The target is a fimbrial biogenesis chaperone from Bartonella, a type of protein that helps bacteria assemble hair-like surface fibers. The site consists mainly of exposed strands and their neighboring loops, where a binder can pair backbone to backbone and rest side chains on nonpolar patches.

Target sequence: MKSLIMLFLGSFLFSTSVFASNLTLMPISLDITAPKIQDHFTVHNNGEEAVRMQLRIFRWEKKNGKDYYTPTKDVIVSPPFTTVKPNTDTIIRIVRTSKAPIVGEETYRVFLDELPSAKLVPQGARLNILTRMVAPVFFSSGKLKKDMTTWRVRDAGSNFELIGTNAGERRLKVSDVLLLDGKTVVGKKTGLVEYILGGTNAVLQIPRTAKGTPTKLRLLGEFGALEEDVVVSK

The starting design is a 74-residue minibinder: MKIRIKLKSDKVANLTVRLRFKDDDDEEEVEVPIKFNGFYQEKEITIDVDDDDTEVEVIIINPEGVGSIEVSED

Co-folded model of the target and the binder:
Amino acid sequence: MKSLIMLFLGSFLFSTSVFASNLTLMPISLDITAPKIQDHFTVHNNGEEAVRMQLRIFRWEKKNGKDYYTPTKDVIVSPPFTTVKPNTDTIIRIVRTSKAPIVGEETYRVFLDELPSAKLVPQGARLNILTRMVAPVFFSSGKLKKDMTTWRVRDAGSNFELIGTNAGERRLKVSDVLLLDGKTVVGKKTGLVEYILGGTNAVLQIPRTAKGTPTKLRLLGEFGALEEDVVVSK
Amino acid sequence: MKIRIKLKSDKVANLTVRLRFKDDDDEEEVEVPIKFNGFYQEKEITIDVDDDDTEVEVIIINPEGVGSIEVSED
Repeated sequence: MKSLIMLFLGSFLFSTSVFASNLTLMPISLDITAPKIQDHFTVHNNGEEAVRMQLRIFRWEKKNGKDYYTPTKDVIVSPPFTTVKPNTDTIIRIVRTSKAPIVGEETYRVFLDELPSAKLVPQGARLNILTRMVAPVFFSSGKLKKDMTTWRVRDAGSNFELIGTNAGERRLKVSDVLLLDGKTVVGKKTGLVEYILGGTNAVLQIPRTAKGTPTKLRLLGEFGALEEDVVVSK
Repeated sequence: MKIRIKLKSDKVANLTVRLRFKDDDDEEEVEVPIKFNGFYQEKEITIDVDDDDTEVEVIIINPEGVGSIEVSED
């Protein structure tokens, strides 16, 4: 007969911690100008357990405001799989293998995907915590039409639709956006706002924070802070 | 039952995903501390529960700095 020891914990809430991987990527993007055809990322594992990863690179395009990724033979990532040991740097090489001339800015994204390592938790559940790091890689010939972005805003009530059109060849990364009516911030979004690739447009959803009609935007981007006029549209 | 939580950020963030598993009169928690290091990352938590009688509640604590959070059930 097994003794059922009734622990005083039967009626109490138990809490257990399960930690995600803690990785750092350096640099956070590659900007490779001809005649240079290669560069690298460094992945550092700040955690105590090894992390197995799959590495893939895709051609990155934008269509109708959406990101599209397609397989490519023009650029490779090496190695395709790696194990990042605790407190160790691991080198990820990016090489353009195409012989074709670069026209404008070629845009790619590297996906660094943690391979699954399931953990059992209370209640018999299986928990997977997977990290994906996504890093842009840009190739250019060194002469790009840049600083040719125009902005329109549409008031949709609880949010604004901010439309950016990039007539240039160089991408614009938008990290933070403030929409301003004079001194008043009427719309705000931080983190993960958008890339606007050369020759594309994007629609950004900016939460409203106050009454008013924006006349300016203030953004933080890859190439510093910008303040631009916006055109109100219907 | 499978629950998927997708987090995206390019900022420094220190948040906790709290999972509460409820089975009859009992309730247990698992906490998943998550760090974003200022570099663009996506983190996906998948919870696969075999027990038909278990309910799972997802609570996000201190999400400041996280660009998007999506929770779905497959």

The binder's third strand pairs with target Phe14, Thr16 and Val18, while its fourth runs along target Arg126 to Arg132. The loop between them carries binder Phe39 and Tyr40. Every structure and outcome here comes from computational prediction, with nothing measured in an assay. Each mutant is made from, and compared with, the baseline, meaning the best design so far.

What happens when Glu28Asp, in the binder's third strand, is combined with Phe39Lys in the loop?

Result: Predicted affinity is lower, and neither mutation is kept. The binder docks differently. Glu28 lay against target Phe14 and Pro122, whereas Asp28 only grazes target Ile5. Phe39 sat on target Leu25, Ile28 and Met133, but Lys39 finds no lasting partner. A charge plausibly suits that greasy patch poorly, although this mutant cannot separate the two mutations.

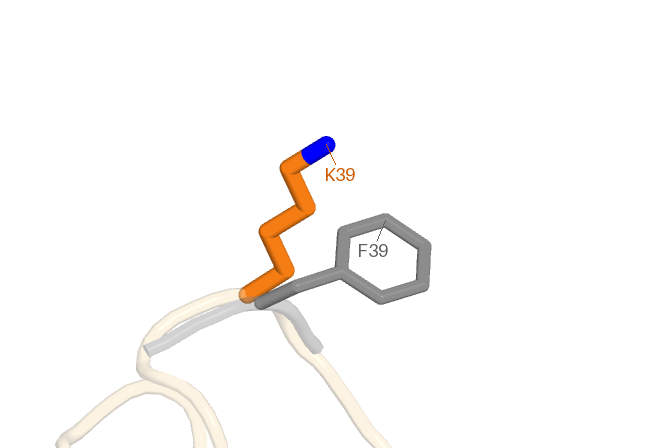
Phe39Lys with the old binder laid onto the new pose, old side chain gray and new orange; target residues, blue in close-ups, are too distant to be drawn here. Here and below, any dashes link polar atoms that lie close in one sampled model; the discussion ignores those that don't recur across predictions.

What does Glu42Ala do in the fourth strand?

Result: Predicted affinity is about the same, so the baseline stands. Alanine keeps the backbone hydrogen bond to target Arg132 but gives up the packing against it. Elsewhere, the salt bridge from binder Lys11 to target Asp176 disappears. The glutamate side chain appears dispensable.

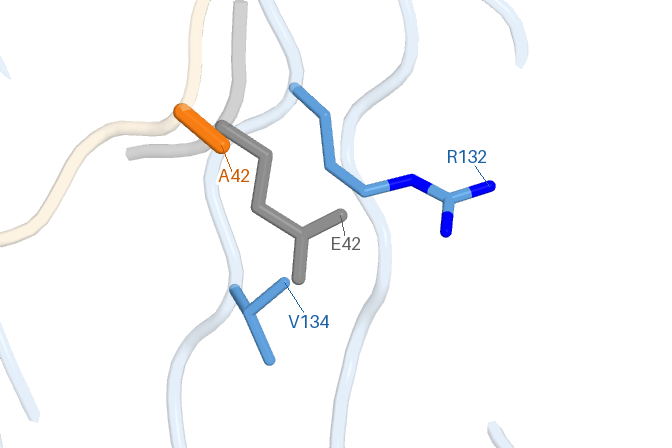
Glu42Ala beside target Arg132 and Val134.

How does Glu42Gly fare at the same position?

Result: It is predicted to impair binding severely and is discarded. The binder can no longer be placed reliably, so the fate of the bond to target Arg132 is unknown. Since alanine is tolerated, the likely problem is glycine's flexibility, which makes a regular strand harder to hold.

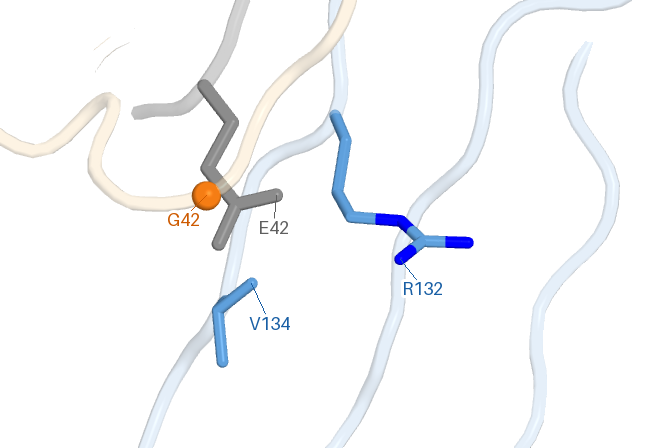
Glu42Gly laid onto the earlier pose, with target Arg132 and Val134.

What about Ile45Trp, further along the fourth strand?

Result: Predicted affinity is far lower, and isoleucine stays. Ile45 rests against target Ile129, while the mutant has no trustworthy docked arrangement. Tryptophan may be too bulky to fit between the paired strands' side chains, though there are no dependable contacts to confirm this.

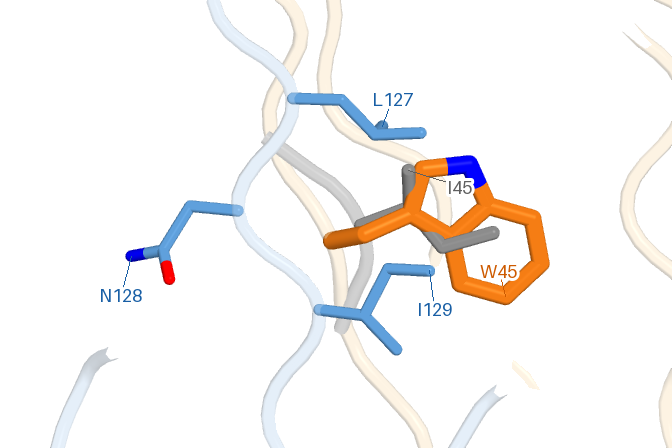
Ile45Trp with target Leu127, Asn128 and Ile129.

What follows from shortening a third-strand side chain with Glu31Asp?

Result: Predicted affinity is higher, and this mutant becomes the baseline. Position 31 trades backbone hydrogen bonds with target Thr16 and Val18 for packing against target Phe14. As the binder shifts, its Glu29 also loses backbone pairing, but its Tyr40 gains a backbone hydrogen bond to target Val134 and its Glu42 meets that same valine. The benefit may come from this reseating more than from the aspartate's own contact.

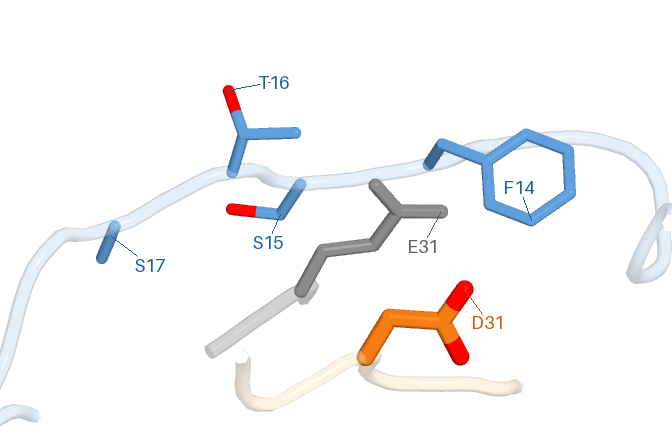
Glu31Asp near target Phe14, Ser15, Thr16 and Ser17.

How does the connecting loop respond to Tyr40Trp?

Result: Predicted affinity falls sharply, so tyrosine is retained. Tyr40 contacts target Arg109 and Val134 and bonds to the latter's backbone. Tryptophan keeps only the Val134 packing. The binder shifts and recovers some third-strand pairing, but the larger ring seems to unseat the loop.

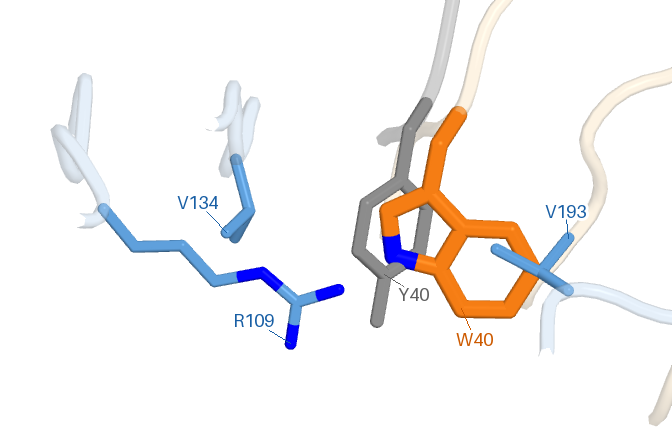
Tyr40Trp among target Arg109, Val134 and Val193.

What is the effect of Glu29Asp in the third strand?

Result: Predicted binding is essentially unchanged, and the mutation is left behind. Neither residue holds a consistent contact with the target, which probably explains the indifference. A new hydrogen bond from binder Glu28 to target Gln123 brings no evident benefit.

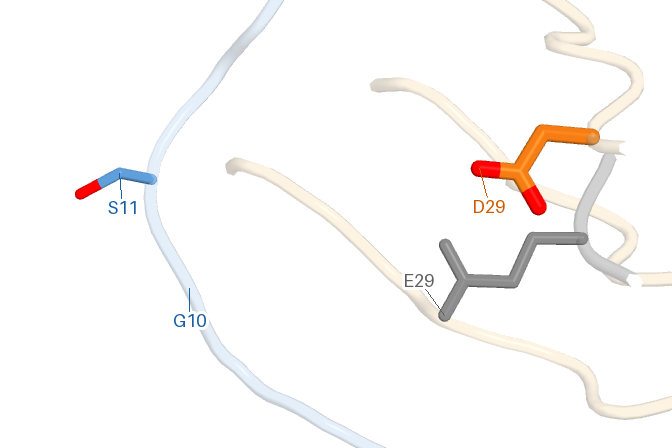
Glu29Asp with target Gly10 and Ser11.

What happens next door with Glu28Leu?

Result: The mutation is predicted to impair binding and is dropped. Glutamate touches only target Pro122, whereas leucine also reaches target Phe14, Val121 and Gln123. However, the binder moves, its Val30 leaves target Val121 and Pro122, and its Tyr40 loses the backbone bond to target Val134. The extra local packing may come at the expense of more useful contacts.

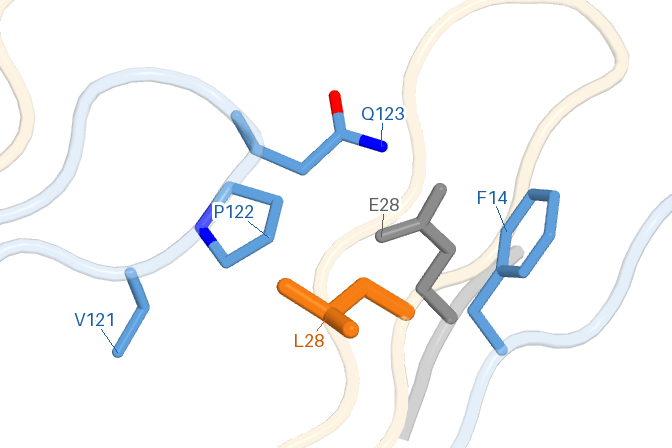
Glu28Leu with the old binder laid onto the new pose, beside target Phe14, Val121, Pro122 and Gln123.

How does Val30Leu, also in the third strand, compare?

Result: It is predicted to improve binding and joins Asp31 in the baseline. Valine lies against target Val121 and Pro122, while leucine keeps only Val121 in a shifted pose. Binder Phe21 and Glu28 also lose packing in this region. Leucine preserves the nonpolar character, but the contacts do not explain the gain.

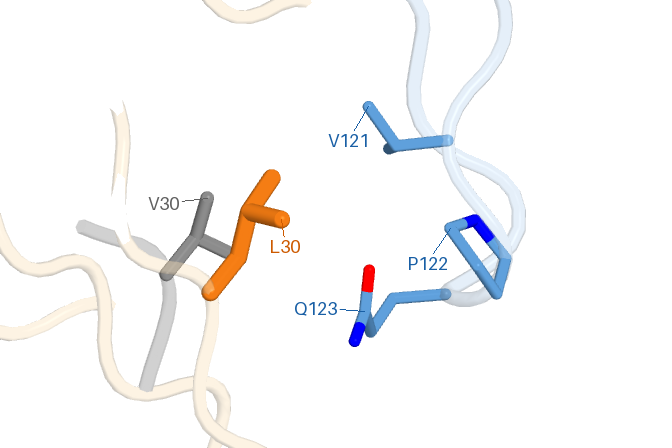
Val30Leu next to target Val121, Pro122 and Gln123.

What does Thr54Val do in a loop beyond the fourth strand?

Result: Predicted affinity is lower, leaving the baseline as it is. Threonine just brushes target Ser3, while valine, with a methyl in place of the hydroxyl, settles against target Gln123. The accompanying shift adds some third-strand packing but breaks the hydrogen bond from binder Asp10 to the backbone of target Val193, a possible source of the penalty.

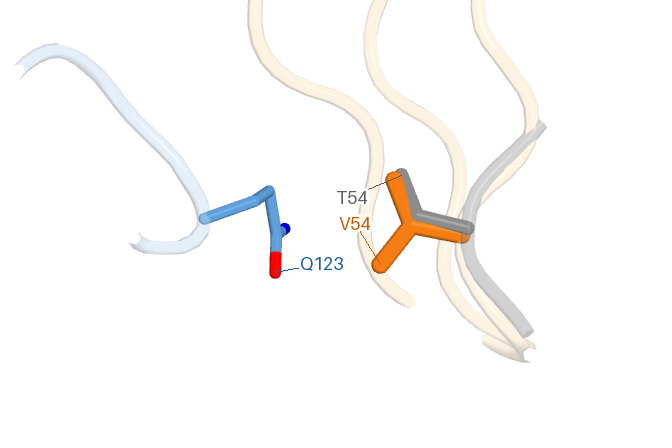
Thr54Val and target Gln123, with the old binder laid onto the new pose.

What comes of pairing Gln41Glu with Glu44Thr in the fourth strand?

Result: Predicted affinity is higher, and both mutations are carried forward. Gln41 leaned on target Met133, whereas Glu41 only skims it and target Leu23, Thr131 and Arg132. Position 44 keeps its backbone bond to target Leu130. The binder shifts, its Leu30 meeting target Thr16 and Ser17 and its Glu29 backbone bonding to target Gln123. Threonine favors strands, and glutamate might complement the nearby arginine, but neither mutation can be credited alone.

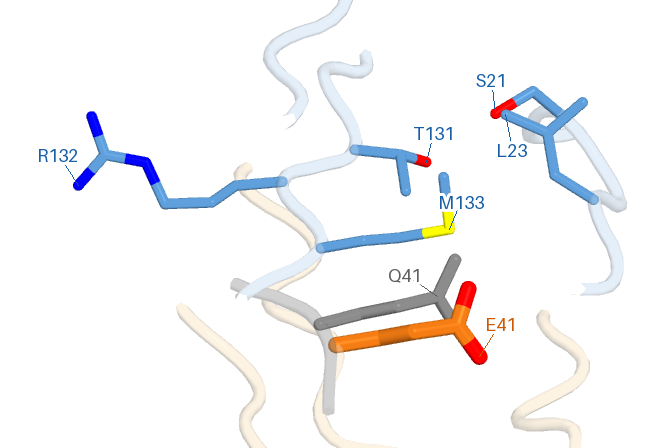
Gln41Glu with target Ser21, Leu23, Thr131, Arg132 and Met133.

How does the fourth strand take Thr46Phe?

Result: Predicted affinity barely moves, so threonine remains. Phenylalanine preserves the backbone bond to target Asn128 and adds packing against that residue and target Leu130. Binder Ile47 also meets target Leu127. More contact here does not translate into a predicted advantage.

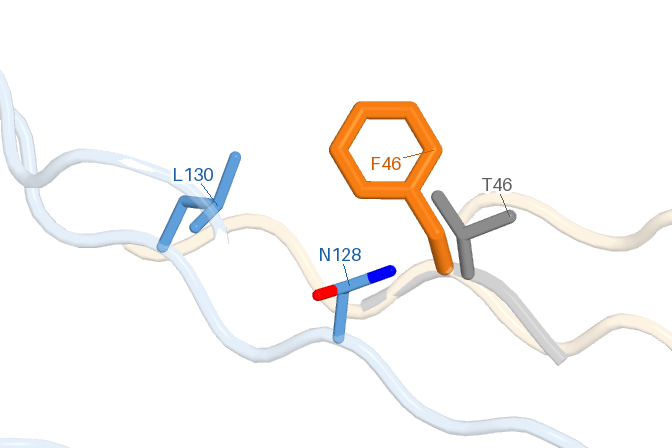
Thr46Phe alongside target Asn128 and Leu130.

What happens with Tyr40Ile in the connecting loop?

Result: Predicted affinity is much lower, and the mutant is set aside. Isoleucine maintains both the backbone bond and the packing with target Val134, but loses tyrosine's contact with target Leu192. Together with Tyr40Trp, this suggests that the position depends on tyrosine's particular shape and reach, since neither replacement packs beyond Val134.

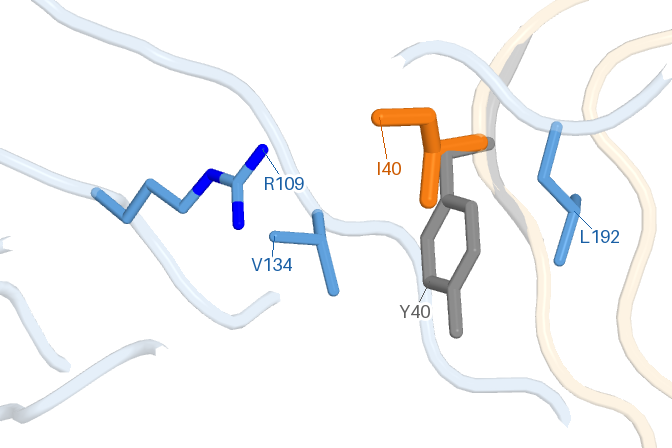
Tyr40Ile with target Arg109, Val134 and Leu192.

What about the neighboring loop mutation Phe39Val?

Result: Binding is predicted to improve, and Val39 enters the baseline. Valine gives up target Thr24 but still covers target Leu25, Ile28 and Met133. Binder Pro33 gains a backbone hydrogen bond with target Ala20, and binder Lys35 and Glu41 settle against target Asn22 and Met133, respectively. A compact nonpolar residue may satisfy the patch while letting the surrounding chain sit closer.

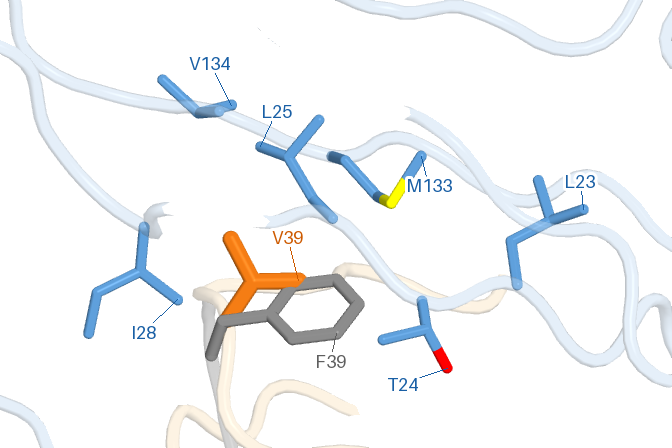
Phe39Val facing target Leu23, Thr24, Leu25, Ile28, Met133 and Val134.

What does Glu28Asp do on its own in the third strand?

Result: Predicted affinity stays level, and glutamate is retained. Both acids rest against target Gln123. This hints that Phe39Lys caused the loss when the two mutations were combined, although the baseline has changed since then.

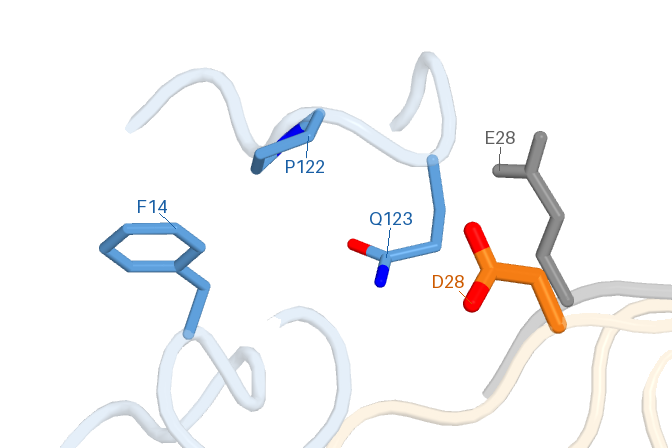
Glu28Asp near target Phe14, Pro122 and Gln123.

The best design overall carries Val30Leu, Glu31Asp, Phe39Val, Gln41Glu and Glu44Thr. Its predicted affinity is far higher than the starting design's, and its interface is modelled with confidence.

Final sequence: MKIRIKLKSDKVANLTVRLRFKDDDDEEELDVPIKFNGVYEEKTITIDVDDDDTEVEVIIINPEGVGSIEVSED

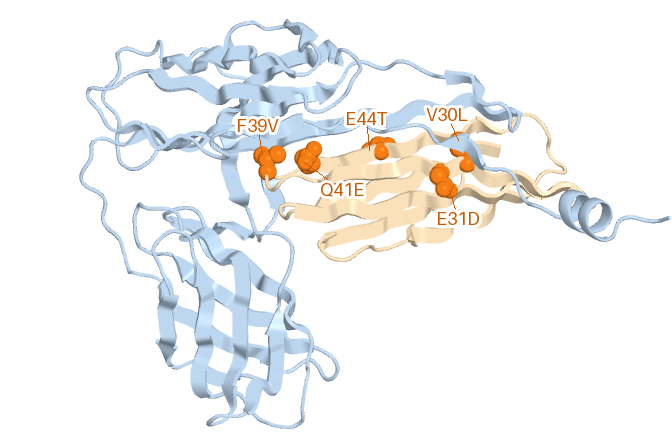
The final complex, with the target pale blue, the binder pale orange and side chains that differ from the start as orange spheres.

The predictions favor a binder that pairs with this target along two strands. In the fourth strand, binder positions 42, 44, 46 and 48 bond to the backbones of target Arg132, Leu130, Asn128 and Arg126. Side chains can vary at 42, 44 and 46, with Thr44 favored in combination with Glu41, while binder Ile45 supplies a modest nonpolar partner for target Ile129. In the third strand, the preferred binder residues are nonpolar Leu30 and short, acidic Asp31, which in the final complex again pairs with target Thr16 and Val18.

In the connecting loop, the predictions favor a compact hydrophobic residue at 39, against target Leu25, Ile28 and Met133, and tyrosine at 40, spanning target Val134 and Leu192. They argue against glycine at binder position 42, tryptophan at 40 or 45, isoleucine at 40, leucine at 28, valine at 54 and probably lysine at 39. Added hydrophobic contact alone is no reliable route to higher predicted affinity, especially when it moves the binder away from existing hydrogen bonds.